Side-chain requirements of a nanobody against a Bradyrhizobium DUF1579 protein

The site on this DUF1579 domain-containing protein is made mostly of strands, on which acidic, basic and hydrophobic side chains lie intermixed. A binder has to cover the nonpolar patches while finding partners for the charges that it shields from water. Structures and binding outcomes here are all computed, and none has been tested by experiment.

Target sequence: MSLKLSVTQTSLAAACFALVALGAFPAEATLDALAGSWSGTGSMKPKDGQNERVRCKVAYNVTKPGRSLTLDLKCASEAYKMILSANIEQNGTDFSGNWFESEYRQGGKIYGSSVEDGLIEARIEGNTVAALVTIRTKGTHQSFVMDAPGAWVSQVAIELNKDSK

Starting nanobody (VHH) sequence: QVQLVESGGGLVQAGGSLRLSCAASGFTISRLIMYWYRQAPGKEREWVAAIFVRYGFTEYADSVKGRFTISRDNAKNTVYLQMNSLKPEDTAVYYCYVRRRRDYWGQGTQVTVSA

Computed backbone of the complex, before any changes:
């Protein structure tokens, strides 16, 4: 009796190990966990004047898993409305992109990283101002804080919950 | 456990310089945004400077731009605030601050600028 083990044993077992090794990284380290629609309220602090309540909706749409996503943001207060879109490219825990806001016709760049599970730090650049952003996400809750000293609005703080269908 | 310890404050004459340090422990600063705030007597705490440590990007309040420089040393897990051309209006307690899953503040260091 002669067994020829040199041929077929390697194919399925090796593929399984390779898939396990490749799959450990991307999903937990990327922005893809934000995917879906979120809504909530918060405040904006103008440079001059009183804080205003804002209501926001944001949608994150993954276009290429671990690589590309878009976001669409709509915020409104008593006095102001913002409609912003962005295209974001990811490379590991780092990301960069471009944003455009249609009410005031402004745009610029975004870059940042996913620092630890549920913590994102970013810089948003415009023509005359920059902002620093911290996003904290836990389950279906997200908090968003933006600091833009010297801008007309110096801080925005928003609490968001993931929309149910 | 997370700690932020500021040092380097003191009394200095107007036009002088000081360098503040914020030594961080219980976490690594290398991927975070680190902040300096200050609070003058009778005023609200105000943002002074920030550094996005990973990229080296810095932002400053208008009142200190051109005079103050924030920097870091990742090997020492420390951020610095170099303060030049100091004015009496810069008199305050200076705080190091970081946002993680919650907010962490240092205990502060006093800077006093005499006329």
């Amino acid at each position: 009796m002669s067994l020829k083990l040199s041929v077929t044993q390697t194919s399925l077992a090796a593929a399984c190990f390779a898939l396990v090794a490749l799959g450990a990284f991307p999903a937990e380290a990327t922005l893809d966990a934000l995917a879906g629609s979120w809504s909530g309220t918060g405040s904006m602090k103008p440079k001059d004047g009183q804080n205003e309540r804002v209501r926001c909706k944001v949608a994150y749409n993954v276009t290429k898993p671990g690589r590309s996503l878009t976001l669409d943001l709509k915020c409104a207060s008593e006095a102001y409305k913002m409609i912003l879109s962005a295209n974001i490219e990811q490379n590991g825990t780092d990301f960069s992109g471009n944003w455009f806001e249609s009410e005031y016709r402004q745009g610029g760049k975004i870059y940042g990283s996913s620092v630890e599970d549920g913590l994102i730090e970013a810089r948003i650049e415009g023509n005359t101002v920059a902002a620093l952003v911290t996003i904290r996400t836990k389950g279906t809750h997200q908090s968003f804080v933006m600091d833009a000293p010297g801008a007309w609005v110096s801080q925005v703080a928003i609490e968001l919950n993931k929309d149910s269908k | 456990q997370v700690q932020l310890v500021e040092s380097g404050g003191g009394l200095v004459q107007a036009g002088g310089s000081l360098r503040l340090s914020c030594a961080a422990s219980g976490f690594t600063i290398s991927r975070l945004i680190m902040y300096w705030y200050r609070q003058a007597p009778g005023k609200e705490r105000e943002w002074v400077a920030a550094i996005f440590v990973r990229y080296g990007f810095t932002e400053y309040a208008d009142s200190v731009k051109g005079r103050f420089t924030i920097s870091r040393d990742n090997a020492k897990n420390t951020v610095y605030l170099q303060m030049n051309s100091l004015k009496p209006e810069d008199t305050a307690v200076y705080y190091c601050y970081v946002r993680r899953r919650r907010d962490y503040w240092g205990q502060g260091t006093q800077v006093t600028v005499s006329a």

Numbering is sequential along each chain and follows no antibody scheme. Each design adds one mutation to the working design, the best so far, and is compared with it.

The first design carries D103R in CDR3, where the aspartate forms a salt bridge with target R136. As long as D103R is included, the binder is predicted to underperform the working design by a wide margin. No reliable bound arrangement emerges, probably because the mutation turns an attractive charge pair into a repulsive one.

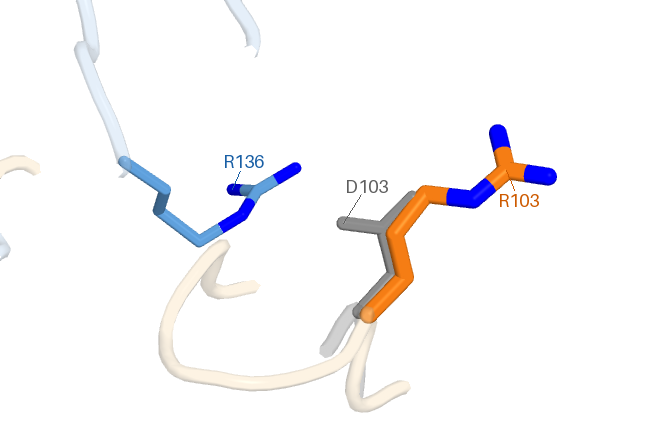
D103R beside target R136, with the old side chain in gray, the new one in orange and target residues in blue. Throughout, dashed lines are the polar contacts of just the one model drawn; the description keeps to bonds found in a majority of the models.

L32T alters a CDR1 leucine that rests against target V115. Its predicted affinity shows a steep decline from the working design. The complex cannot be modelled with confidence. A polar, β-branched side chain may suit this hydrophobic contact or the local loop shape poorly.

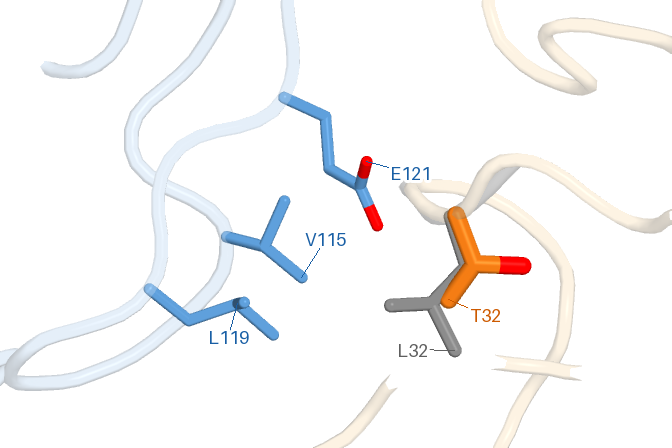
L32T with target V115, L119 and E121.

Y55W changes a CDR2 tyrosine that lies against target G112 and hydrogen-bonds to its backbone. The computed affinity of this variant comes out far ahead. Tryptophan keeps both interactions and also reaches target D94 and Y111. Elsewhere, binder R31 gains contact with target S113, while binder E59 leaves target L132. Glycine leaves the strand exposed, and the broader indole probably covers it better while still offering a hydrogen-bond donor. Y55W enters the working design.

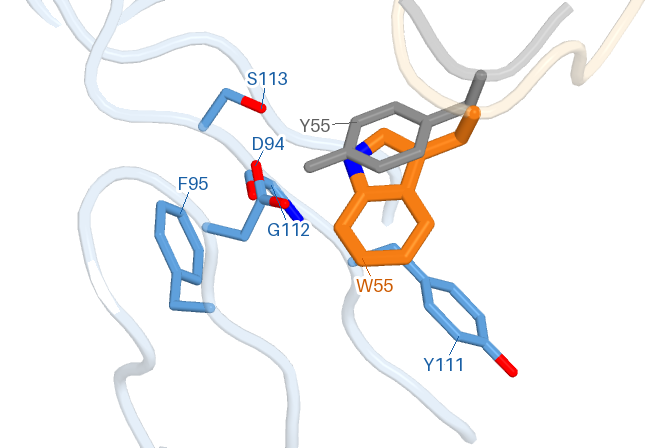
Y55W with target D94, Y111, G112 and S113.

The adjacent mutation R54Y replaces an arginine that pairs with target D94. Swapping in tyrosine is expected to leave a much weaker binder. The model settles on no dependable complex, plausibly because a neutral, rigid ring cannot reproduce the salt bridge.

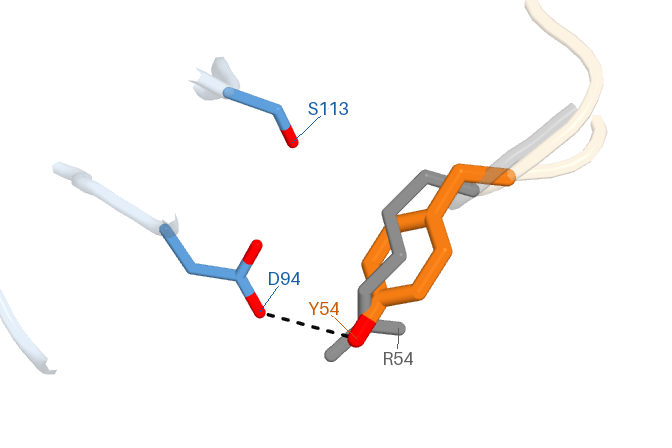
R54Y with target D94 and S113.

Y35R concerns a CDR1 tyrosine that only grazes target L132 and D147. With Y35R included, the binder is predicted to outbind the working design. The arginine forms a salt bridge with D147, apparently turning a marginal contact into a useful one, and the mutation is kept alongside Y55W.

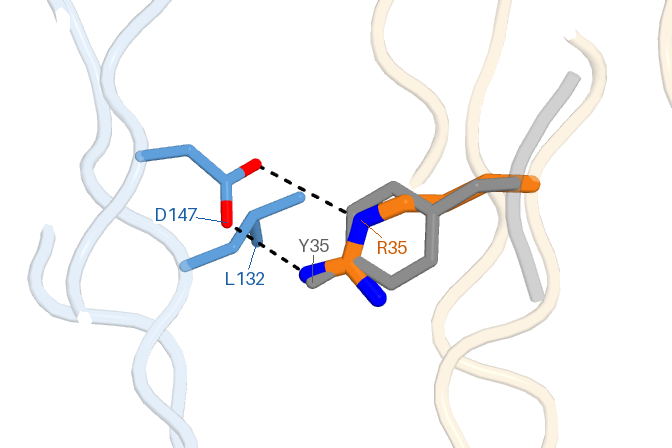
Y35R with target L132 and D147.

In CDR3, R99H replaces an arginine that hydrogen-bonds to target T134, lies along T134 and V145, and pairs with D147. The prediction is a sharp fall in affinity. No trustworthy binding mode remains. Histidine is shorter and mostly uncharged, so it probably cannot both span these residues and complement the aspartate.

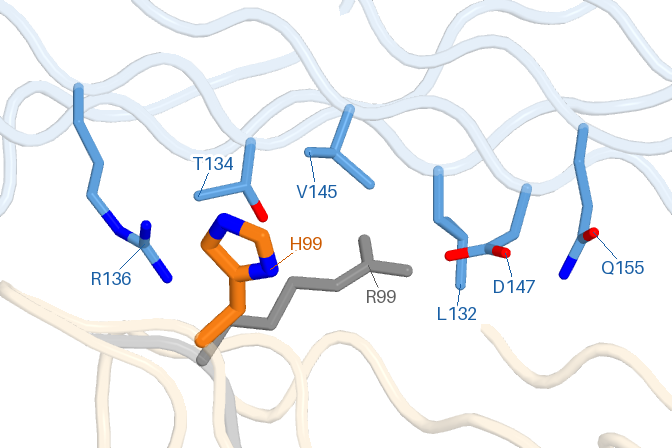
R99H with target T134, V145 and D147.

D103Y returns to the aspartate paired with target R136. Set against the working design, this variant's modelled affinity comes out far behind. Tyrosine does lie against R136, but the salt bridge is gone. Together with D103R, this suggests that the position needs negative charge and that contact alone is not enough.

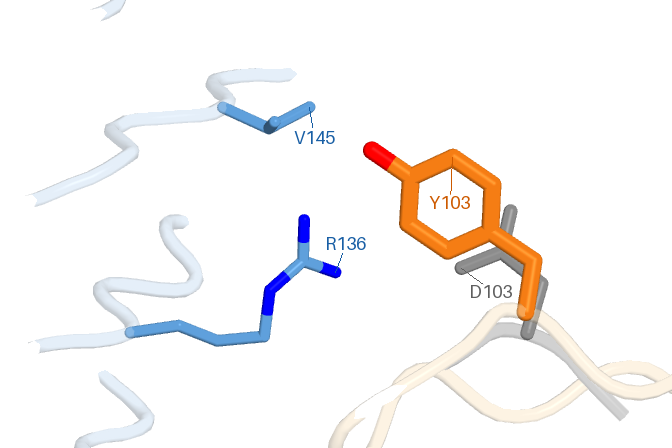
D103Y with target R136 and V145.

F57L changes a CDR2 phenylalanine that sits against target Y111 and R123. Swapping in leucine is predicted to weaken binding greatly. Leucine touches the same residues, but binder W55 loses its hydrogen bond to the target G112 backbone. A flat ring may fit the tyrosine and arginine better and help hold W55 in place.

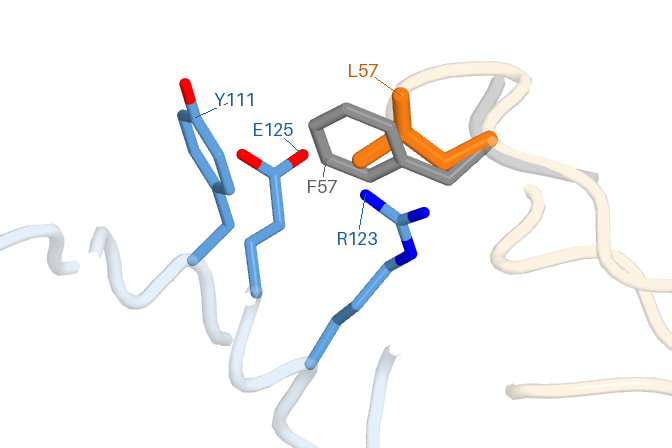
F57L with target Y111 and R123.

R31V shortens a CDR1 arginine that contacts target T93, S113 and V115 and hydrogen-bonds to the backbone of S114 and V115. As long as valine is present, the binder is expected to fall far short of the working design. Only the V115 contact survives at this position. Binder L32 also leaves target E121, W55 loses its backbone hydrogen bond, and binder R99 comes near the like charge of target R136. The arginine's hydrogen bonds therefore seem to help position the wider interface.

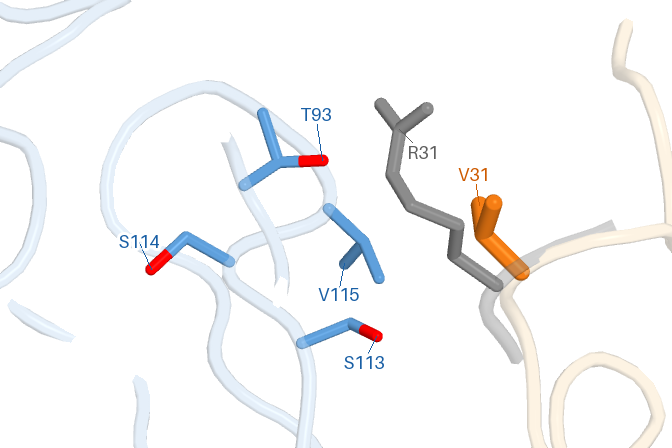
R31V with target T93, S113, S114 and V115.

R99A truncates the arginine that spans target T134, V145 and D147. Predicted affinity drops steeply, and no credible complex is obtained. As with histidine, the likely cause is the loss of both reach and charge, which binder R35 does not appear to make up for despite also pairing with D147.

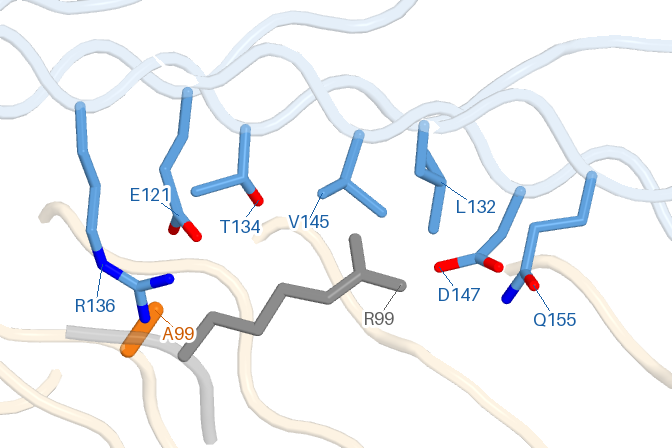
R99A with target T134, V145 and D147.

L32P revisits the CDR1 leucine, which in the working design touches target V115 and E121. The computed affinity of the proline variant comes out ahead. Proline retains the V115 contact, and new interactions appear elsewhere: binder R35 pairs with target E121, framework E44 with target K45, and W55 hydrogen-bonds to target S113. Binder R31 gives up its packing against T93 and S113. Unlike threonine, proline is nonpolar and restricts the backbone, which may settle the loop in a favorable shape. L32P joins Y35R and Y55W.

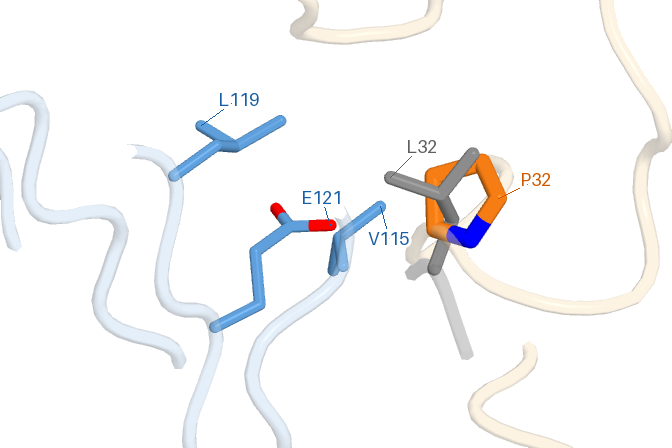
L32P with target V115, L119 and E121.

F57Y adds a hydroxyl to the ring lying against target Y111 and R123. Swapping in tyrosine is expected to leave a weaker binder. The same residues are touched, so the contacts do not explain the decline, which is milder than that predicted for leucine.

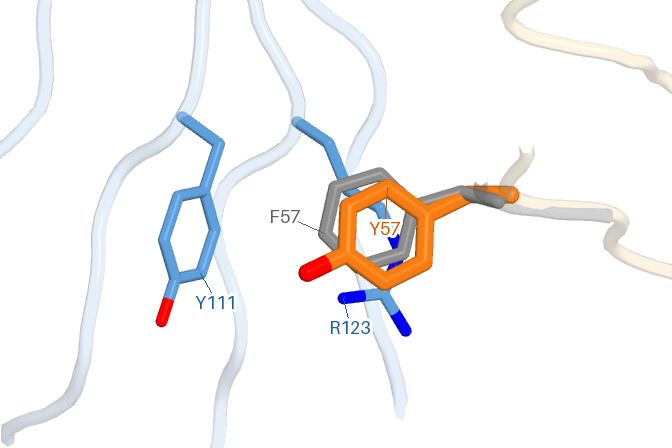
F57Y with target Y111 and R123.

R54Q replaces the arginine that now hydrogen-bonds to target T93 as well as pairing with D94. With glutamine there, the binder is predicted to underperform the working design. Glutamine touches and hydrogen-bonds to D94, but lacks the charge and loses T93. A neutral hydrogen bond seems a partial substitute for the salt bridge, consistent with the larger penalty for tyrosine.

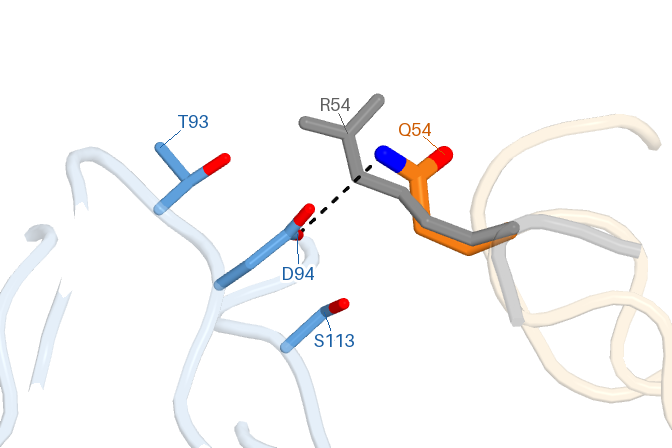
R54Q with target T93 and D94.

E59V changes a CDR2 glutamate that forms a salt bridge with target R123. The modelled result is a large decline in affinity. Valine hardly reaches R123 or L132, so the charge pair is apparently lost with little hydrophobic contact in return.

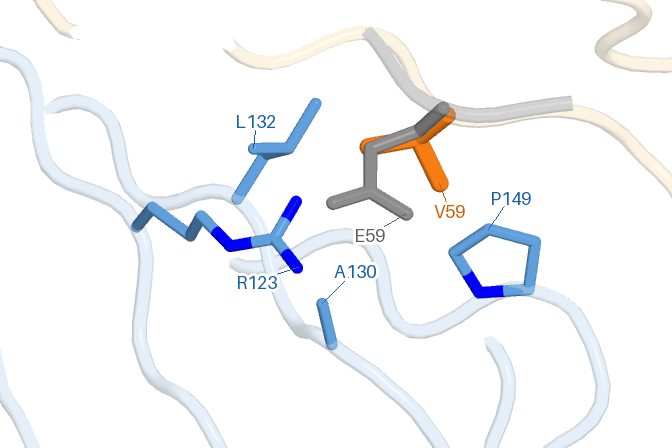
E59V with target R123 and L132.

F52N replaces a CDR2 phenylalanine that covers target G112, E121, A122 and R123. This variant's predicted affinity comes out far behind. Asparagine makes no lasting contact with the target, and its neighbors rearrange. Binder F57 trades target Y111 for L132, P32 leaves V115, and W55 loses its backbone hydrogen bond. Binder R99 approaches the like-charged target R136, while binder R101 gains a backbone hydrogen bond with target E116. The ring probably serves as a central support that a small polar group cannot provide.

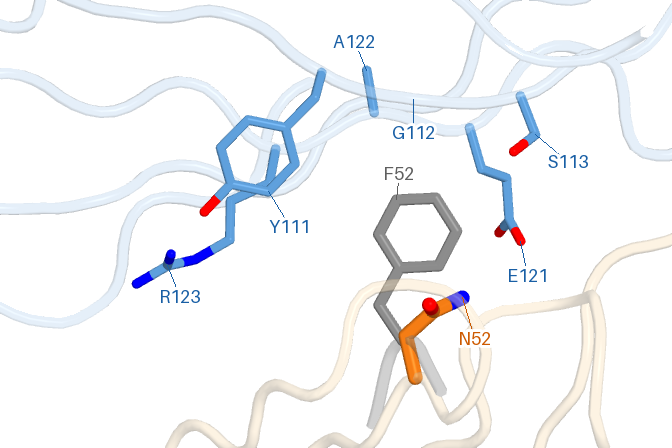
F52N with target G112, E121, A122 and R123.

The best design overall is L32P+Y35R+Y55W. Its interface is modelled with confidence, and it is predicted to bind far better than the starting nanobody.

Final sequence: QVQLVESGGGLVQAGGSLRLSCAASGFTISRPIMRWYRQAPGKEREWVAAIFVRWGFTEYADSVKGRFTISRDNAKNTVYLQMNSLKPEDTAVYYCYVRRRRDYWGQGTQVTVSA

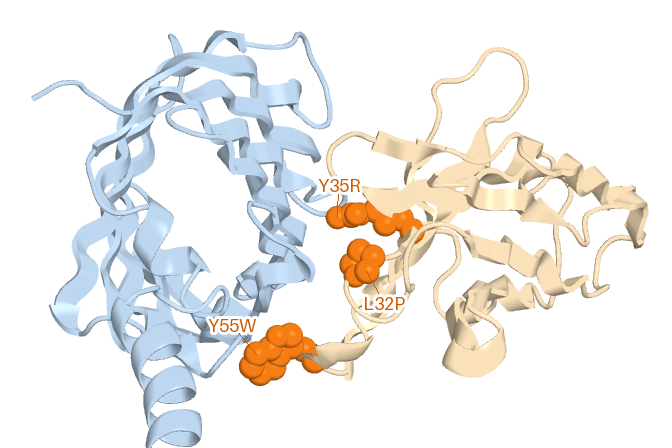
The final complex, with the target in pale blue, the binder in pale orange and the side chains of L32P+Y35R+Y55W as orange spheres.

The predictions favor an aromatic CDR2 cluster surrounded by matched charges. Binder F52, W55 and F57 cover the target around Y111, G112 and R123, with tryptophan preferred over tyrosine at 55 and phenylalanine over the alternatives tried at 52 and 57. Binder arginines suit the target's acids: R54 for D94, R35 for E121 and D147, and R99 for D147 and the neighboring T134 and V145. Binder acids E59 and D103 suit target R123 and R136, respectively. In CDR1, the predictions favor R31 for hydrogen bonds to the backbone of target S114 and V115, and proline at 32 against V115. They disfavor neutralizing or reversing a paired charge, shortening the arginines at 31 and 99, placing threonine at 32, and giving up the rings at 52 and 57, even for a side chain that touches the same target residues.